The target is ApaG from Larsenimonas, annotated as a Co2+/Mg2+ efflux protein. The site lies across several of its beta strands and nearby loops, where nonpolar side chains mix with charged and polar ones.

Target sequence: MIDDPAAVIDVRVSPEYVAEDSDLKEGSFVFNYDVEIHNHGEQEVQLLRRYWRITQGSGQVQEVRGEGVVGEKPLIAGRGYFSYRSRAVMDCEVGVMEGSYTFSGDGGVEFEVSIPPFRLSPPNSVH

Starting binder, a nanobody (VHH) of 113 residues: QVQLQESGGGLVQPGGSLRLSCAASGTGAIIDAAGWYRQAPGKERELVASIDIDGITKYAESVEGRFTISRDNVKNTLYLQMNSLKPEDTAMYYCRDYFWDSWGQGTQVTVSS

Folding the sequences together gives this model.
Amino acid sequence: MIDDPAAVIDVRVSPEYVAEDSDLKEGSFVFNYDVEIHNHGEQEVQLLRRYWRITQGSGQVQEVRGEGVVGEKPLIAGRGYFSYRSRAVMDCEVGVMEGSYTFSGDGGVEFEVSIPPFRLSPPNSVH
Amino acid sequence: QVQLQESGGGLVQPGGSLRLSCAASGTGAIIDAAGWYRQAPGKERELVASIDIDGITKYAESVEGRFTISRDNVKNTLYLQMNSLKPEDTAMYYCRDYFWDSWGQGTQVTVSS
Repeated sequence: MIDDPAAVIDVRVSPEYVAEDSDLKEGSFVFNYDVEIHNHGEQEVQLLRRYWRITQGSGQVQEVRGEGVVGEKPLIAGRGYFSYRSRAVMDCEVGVMEGSYTFSGDGGVEFEVSIPPFRLSPPNSVH
Repeated sequence: QVQLQESGGGLVQPGGSLRLSCAASGTGAIIDAAGWYRQAPGKERELVASIDIDGITKYAESVEGRFTISRDNVKNTLYLQMNSLKPEDTAMYYCRDYFWDSWGQGTQVTVSS
């Protein structure tokens, strides 16, 4: 069986609209998102880079590429996890965020883990 | 899309103070999580201070008690107050926004007698 190192990495994202930091008149819509990254494998991995694609309800697309997350390149032990919280600011009330993380695994081999698309919207929005 | 510009560097005597500023502009200005880094000649860039989205700060051990990171979200500006400066603080100082992974061009701090 061919082992896929990405198959043992589970990424969970929980977004939350931040009404108190948003400004509807200026078109600024703030979302916090909590990320949990679980390593269900036996080997330590290191998060090296991230990619985000943010597609807004207006059709505007923005992409972000960066080193690490929140200023860190965390080492995630086998059977361990890492969590962090970050923020996205949109110019539209609704959107979709998706992307990937690049990890370094056993033997220094790099691999990508997809981040499933998740919706950004205020509570009770009608789309 | 975020552009960062540092200012406030210069030449200062040991024991002196400087306040660095990092002004953010463009769509998605500083998103509350950011940091200051420095690089001395022949050395790797190192974290000096960081602040997360909740306002929790971290400092390199070599600067703790002497440097203070802060931000002003109205002005979209990150600050580094540097007190009791030492010659070993001499470096190019950079600000970094963690969401966009944007870096400024740097501002030189030189501490010499």

Numbering runs sequentially along each chain, not by an antibody scheme. All structures and effects on binding are computed estimates, and none has been measured.

At the start, all three of the nanobody's binding loops touch the target, with D32 in CDR1, I53, D54 and K58 in CDR2, and Y98 through D101 in CDR3. Each candidate carries one or more replacements and is compared with the parent sequence, the best design so far.

## Candidate 1: D32F, D54S

How does the D32F, D54S variant stack up against the parent sequence?

Result: Far behind it in predicted binding. In the parent, binder D32 forms a salt bridge with target R87, and binder D54 with target R85. The variant cannot be placed reliably, so its contacts are unknown. Removing two negative charges beside these arginines is a plausible cause, but neither replacement can be blamed alone.

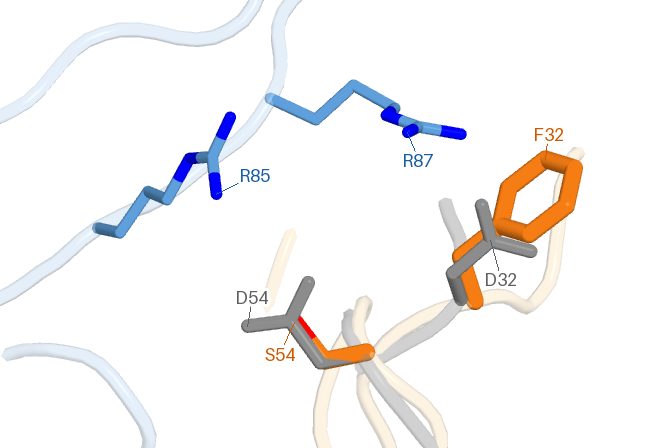
D32F and D54S overlaid on the parent's pose near target R85 and R87, with old side chains gray, new ones orange and target residues blue. Here and below, any dashes link polar atoms that lie close in one sampled model; a bond that most other predictions lack is treated as absent in the text.

## Candidate 2: W100Y

How does W100Y fare against the target?

Result: About equally, by prediction, so the parent stays. Both tryptophan and tyrosine at this CDR3 position rest against target V64, suggesting that the smaller aromatic side chain is enough for that contact.

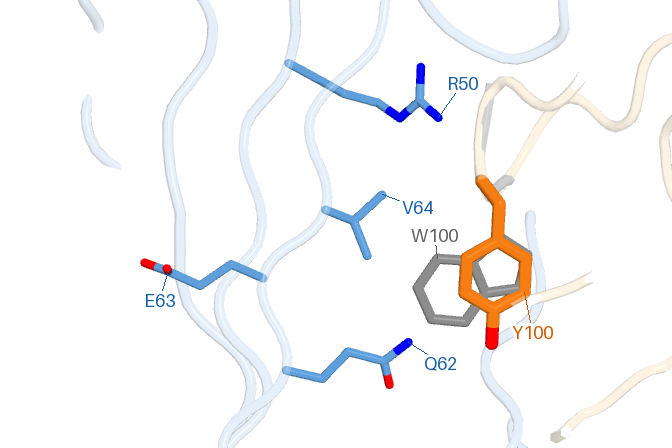
W100Y with target R50, Q62, E63 and V64.

## Candidate 3: A29R

Is A29R worth synthesizing if the goal is tighter binding?

Result: Likely yes. It is predicted to bind better and becomes the parent sequence. The CDR1 alanine has no lasting target contact, whereas the long, polar arginine reaches target S28 with a hydrogen bond. Binder I31 also gains packing against target V89, so the benefit may extend along the loop.

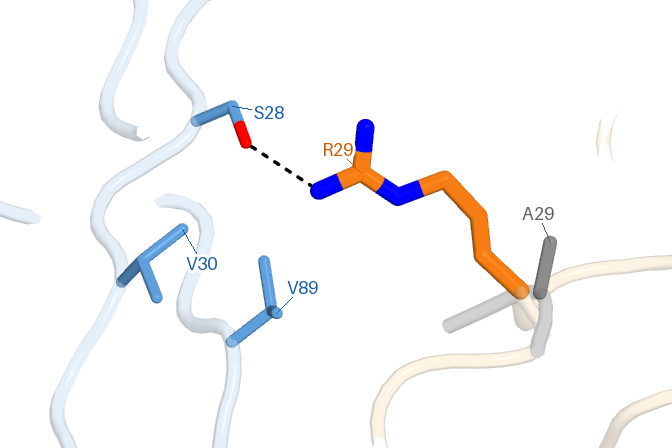
A29R with target S28, V30 and V89.

## Candidate 4: F99L

What is the effect of F99L on binding?

Result: Negative, as modelled, and F99 stays. This CDR3 phenylalanine lies against target I54 and V64 and makes a backbone hydrogen bond to target R50. Leucine gives these up and touches target R87 instead, while binder I31 loses target V89. Being nonpolar is apparently not enough here.

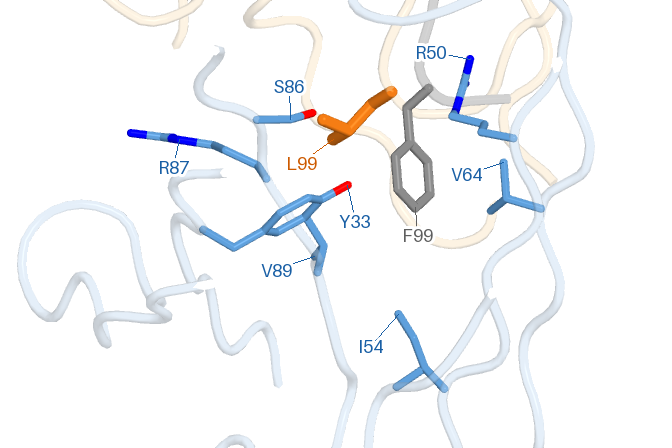
F99L with target residues including R50, I54, V64 and R87.

## Candidate 5: I31D, A33S, R96T

Do I31D, A33S and R96T strengthen or weaken the complex?

Result: They weaken the predicted complex and are dropped. In CDR1, I31 touches target R87 and V89, whereas D31 adds a salt bridge to R87 but loses V89. Binder S33 meets target V70, where alanine has no regular contact. In CDR3, T96 loses the arginine's faint contacts with target E67 and G71. The gains seem not to cover the losses, though the individual effects cannot be separated.

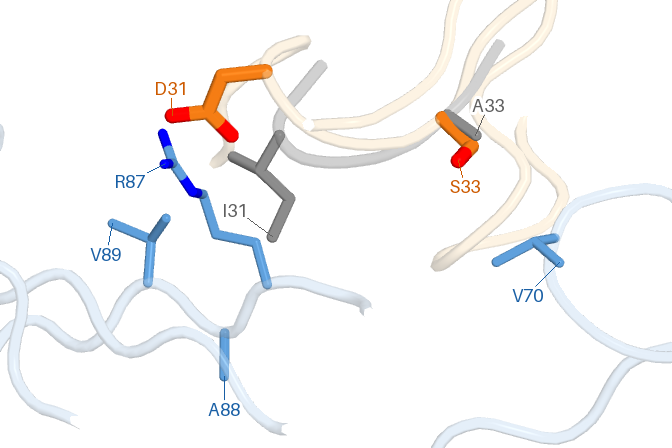
I31D and A33S with target V70, R87, A88 and V89.

## Candidate 6: Y98H

Would you expect Y98H to help the binder engage the target?

Result: No, it is expected to hinder engagement, so Y98 stays. Both CDR3 residues make a backbone hydrogen bond to target R50 and sit against target V70 and G71. Histidine is smaller and more polar, but the unchanged contacts do not explain the decline.

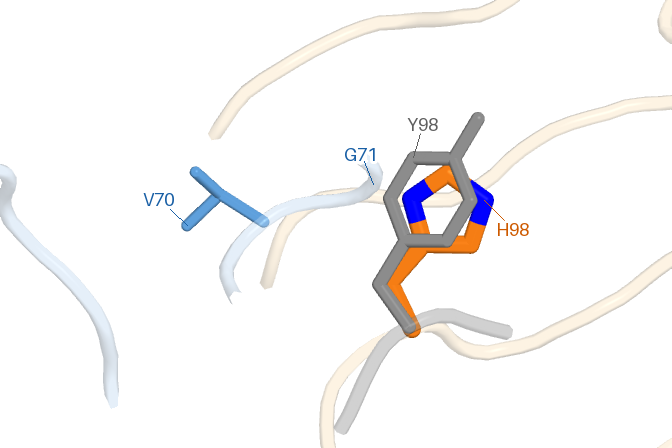
Y98H with target V70 and G71.

## Candidate 7: D32E, D52T

Where does the D32E, D52T variant stand against the parent sequence?

Result: Roughly level in computed binding, and the parent stays. Binder D32 now touches and hydrogen-bonds to target S86. The longer glutamate keeps this, reaches target V70 and Y84, and hydrogen-bonds to the V70 backbone. CDR2 position 52 has no consistent contact either way.

Binder R29 gains a backbone pairing with target V89, and binder I30 meets target I54 and A88. However, binder I31 loses target V89 and binder D101 loses target G66, so gains and losses may cancel.

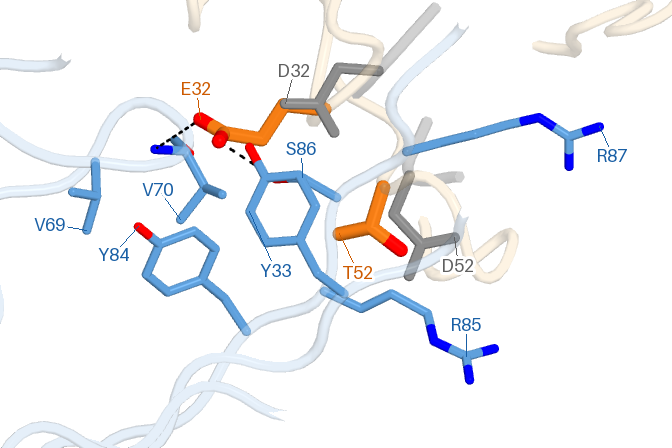
D32E and D52T with target residues including V70, Y84 and S86.

## Candidate 8: I31L, D54L, K58M

Briefly, how does the I31L, D54L, K58M variant fare?

Result: Far worse in the prediction, and it is set aside. In the parent, binder I31 touches target R87 and V89, while binder D54 and K58 form salt bridges with target R85 and E72, respectively. No dependable bound arrangement emerges for the variant. Losing both CDR2 charges may matter, as may the altered branching at position 31.

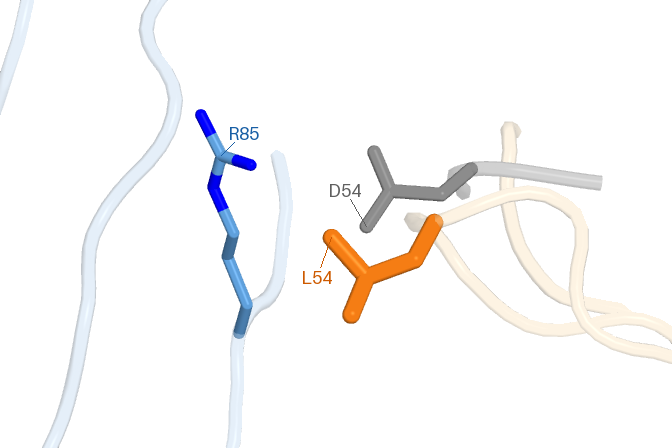
D54L overlaid on the parent's pose beside target R85.

## Candidate 9: I31V, Y98L, D101Q

For tighter binding, is the I31V, Y98L, D101Q variant worth making?

Result: No, predicted binding is far worse, and the parent stays. The replacements affect binder I31, against target R87 and V89; binder Y98, at target R50, V70 and G71; and binder D101, which touches target G66 and hydrogen-bonds to the target's E67 backbone. Disturbing CDR1 and CDR3 together may remove too much support, but the variant's placement is too uncertain to show what survives.

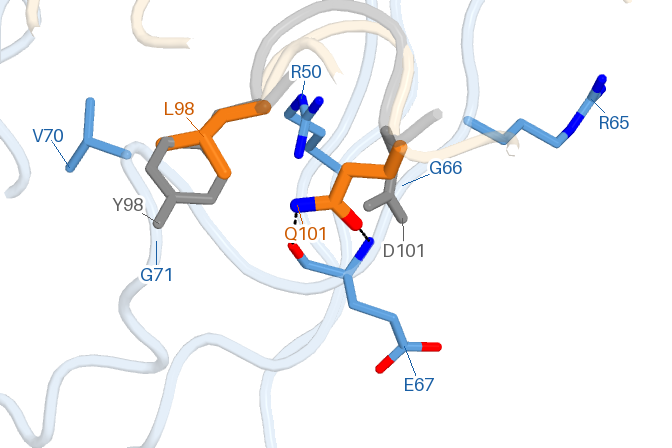
D101Q and Y98L with target residues including R50, G66, E67, V70 and G71.

## Candidate 10: D32E, W100Y

What effect do D32E and W100Y together have on binding?

Result: Negative, by prediction, so this candidate is dropped. Binder E32 trades the aspartate's contacts with target S86 for packing and a salt bridge with target R87. Binder Y100 keeps target V64 and hydrogen-bonds to target Q62, which tryptophan only rests against. Binder I31 loses target V89. The new polar bonds apparently do not repay what is lost.

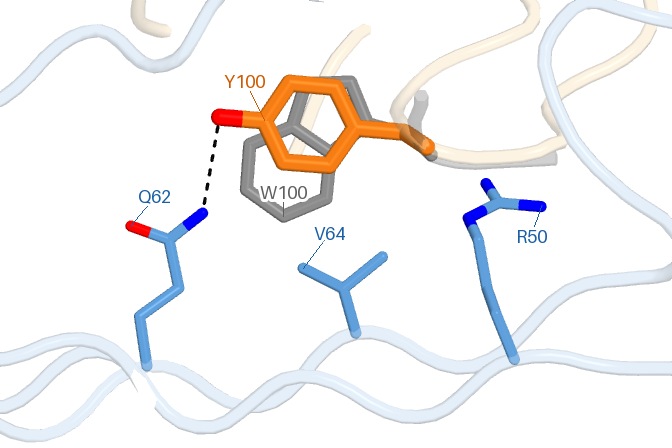
W100Y with target R50, Q62 and V64.

## Candidate 11: G28I, D32E, W100Y

Is the complex stronger or weaker with G28I, D32E and W100Y?

Result: Stronger, as computed, and all three enter the parent sequence. Binder I28 only grazes target V89, where glycine has no stable contact. Binder E32 keeps the hydrogen bond to target S86 and adds packing on target V70 and a bond to its backbone. Binder Y100 retains target Q62 and V64, adding a hydrogen bond to Q62. Binder T27 gains a backbone hydrogen bond to target Q62, and binder R29 bonds to target Q60 and pairs backbones with target V89.

Only G28I separates this candidate from the previous one, so it makes the difference in this setting. Since it hardly touches the target, it may act by restricting a flexible loop.

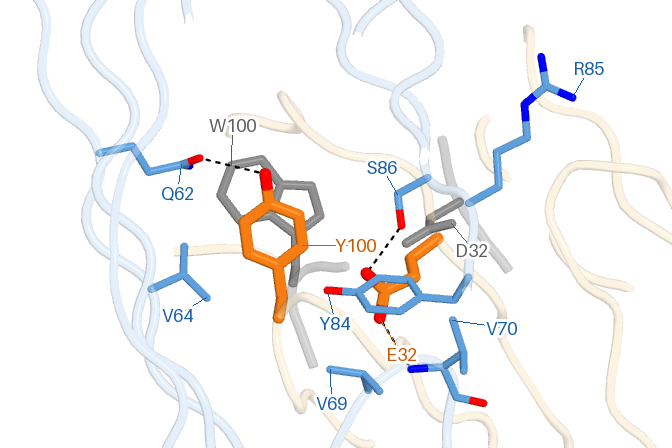
D32E and W100Y with target residues including Q62, V64, V70 and S86.

## Candidate 12: R29F, I53T, F99V

Should R29F, I53T and F99V help the binder engage the target?

Result: No, they are predicted to hinder it greatly, and none is kept. Binder F29 holds the backbone pairing with target V89 and touches target Q62, but loses arginine's hydrogen bond to target Q60 and salt bridge with target D91. Binder T53 keeps target R85 and S86, adding a hydrogen bond to the R85 backbone.

Binder V99 merely brushes target V64 and R65, where phenylalanine engages target R50, W52, I54 and V64. Binder T27 and I30 also lose contacts. Positions 29 and 99 look the likeliest causes, though neither is isolated.

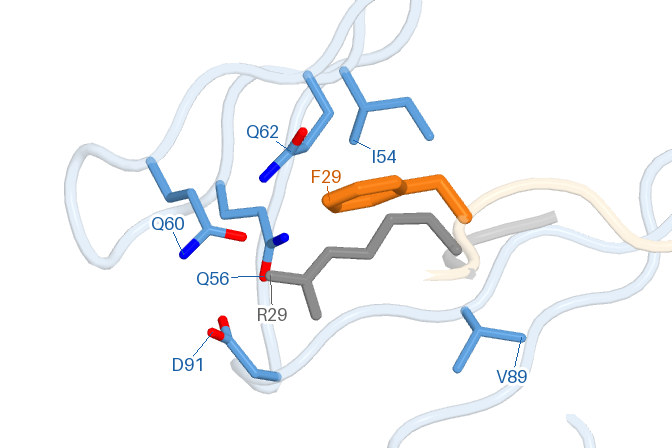
R29F with target residues including Q60, Q62, V89 and D91.

## Candidate 13: F99P

How does F99P compare with the parent sequence on binding?

Result: Behind it in the prediction, so F99 stays. Proline touches target R50 and V64 but loses target W52, I54 and the backbone hydrogen bond to R50. Binder Y98 loses target R50 and V70, and CDR1 contacts rearrange, with some gains. Proline lacks a backbone NH and restricts the chain, which may distort CDR3. Like leucine and valine, it also lacks the aromatic ring.

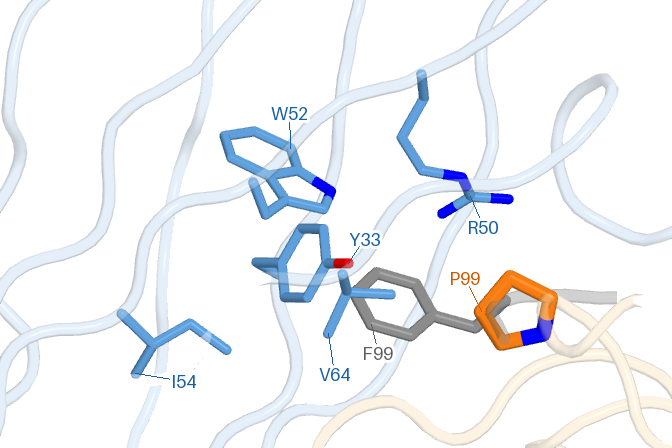
F99P with target Y33, R50, W52, I54 and V64.

## Candidate 14: I30Q

How does I30Q fare against the target?

Result: Worse, as modelled, and it is not kept. In CDR1, I30 nestles among target Y33, I54, A88 and M97, whereas glutamine only skims target R87. The binder shifts, its E32 gaining a salt bridge with target R87 while its T27 and R29 lose hydrogen bonds. A polar amide seems poorly suited to this largely nonpolar patch.

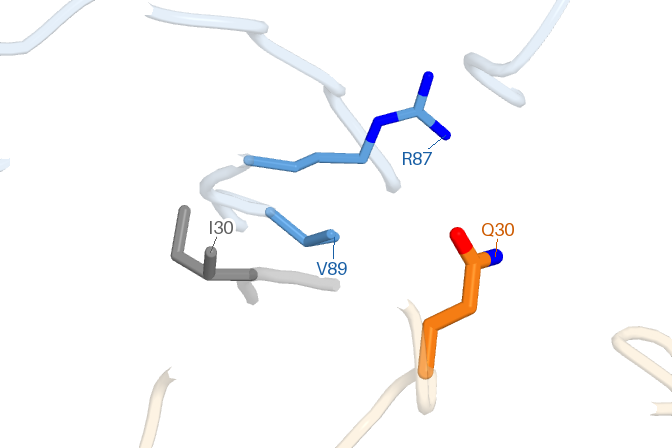
I30Q near target R87 and V89, with the parent binder overlaid on the new pose.

## Candidate 15: A34M, D52T

Is the A34M, D52T variant worth synthesizing for tighter binding?

Result: Likely yes. Predicted binding improves, and both enter the parent sequence. Binder position 34 has no persistent target contact before or after, and position 52 goes from none to a light touch on target V70. Binder D54 even loses its salt bridge with target R85, while binder Y98 and D101 lose packing on target V70 and G66. The contacts do not explain the gain, and neither replacement can take sole credit.

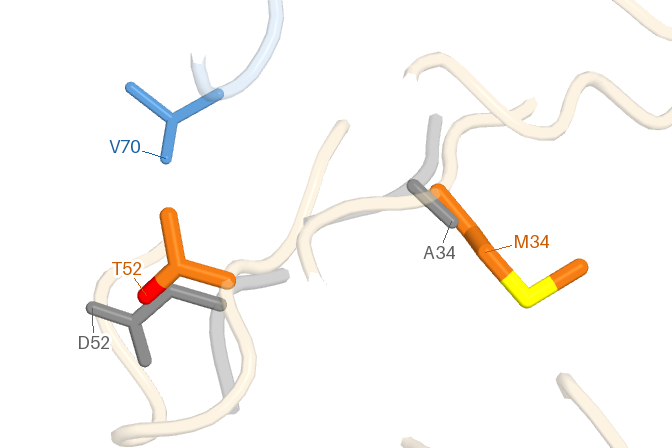
D52T and A34M with target V70.

## Candidate 16: I30S

How does I30S affect binding?

Result: Negatively, by prediction, so I30 stays. Serine hydrogen-bonds to target Y33 and the target's R87 backbone but gives up isoleucine's packing on target Y33, I54, A88 and M97. Binder R29 trades target Q60 for I54 and Q56, binder I31 loses packing on target R87, and binder D101 gains a bond to the target's E67 backbone. As with glutamine, lost nonpolar packing is the likely cost.

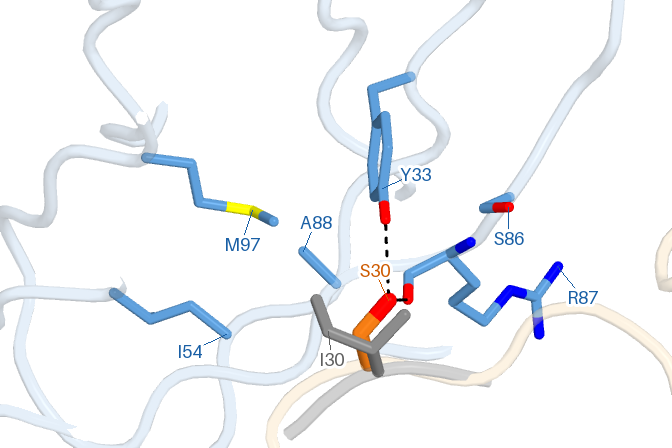
I30S with target residues including Y33, I54, R87, A88 and M97.

## The best design

Candidate 15 is the best overall, carrying G28I, A29R, D32E, A34M, D52T and W100Y. It is predicted to bind far better than the start, and its interface is modelled with confidence.

Final sequence: QVQLQESGGGLVQPGGSLRLSCAASGTIRIIEAMGWYRQAPGKERELVASITIDGITKYAESVEGRFTISRDNVKNTLYLQMNSLKPEDTAMYYCRDYFYDSWGQGTQVTVSS

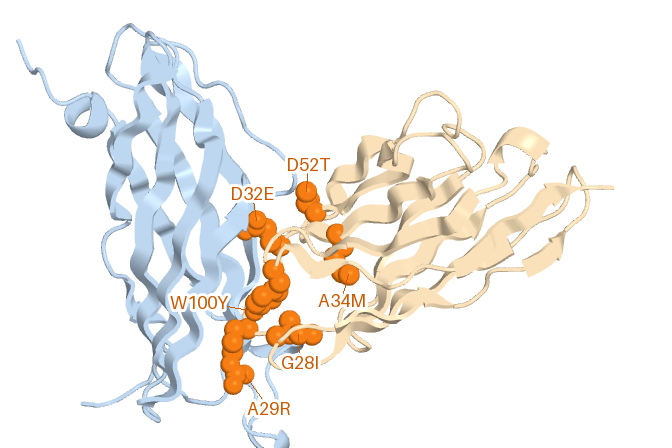
The whole final complex, with the target pale blue, the binder pale orange and side chains that differ from the start as orange spheres.

## What this target wants

The predictions favor two nonpolar anchors on the binder: I30 against target Y33, I54, A88 and M97, and aromatic F99 against target W52, I54 and V64. Beside F99, tyrosine is preferred to histidine at 98, while position 100 accepts tyrosine or tryptophan.

In CDR1, they favor arginine at 29, reaching target Q60 and D91, with the backbones of binder R29 and I31 paired to target V89 and R87. Glutamate at 32 bonds to target V70 and S86, but features in an improvement only alongside binder I28. In CDR2, I53 and D54 lie against target R85. Binder M34 and T52 are favored as a pair, for unclear reasons.

The predictions argue against polar residues at binder position 30, smaller aliphatic ones at 99, and combinations that strip several charges from positions 32, 54 and 58. They also caution against trading away packing for a new salt bridge to target R87, since every candidate that gains one is predicted to bind worse.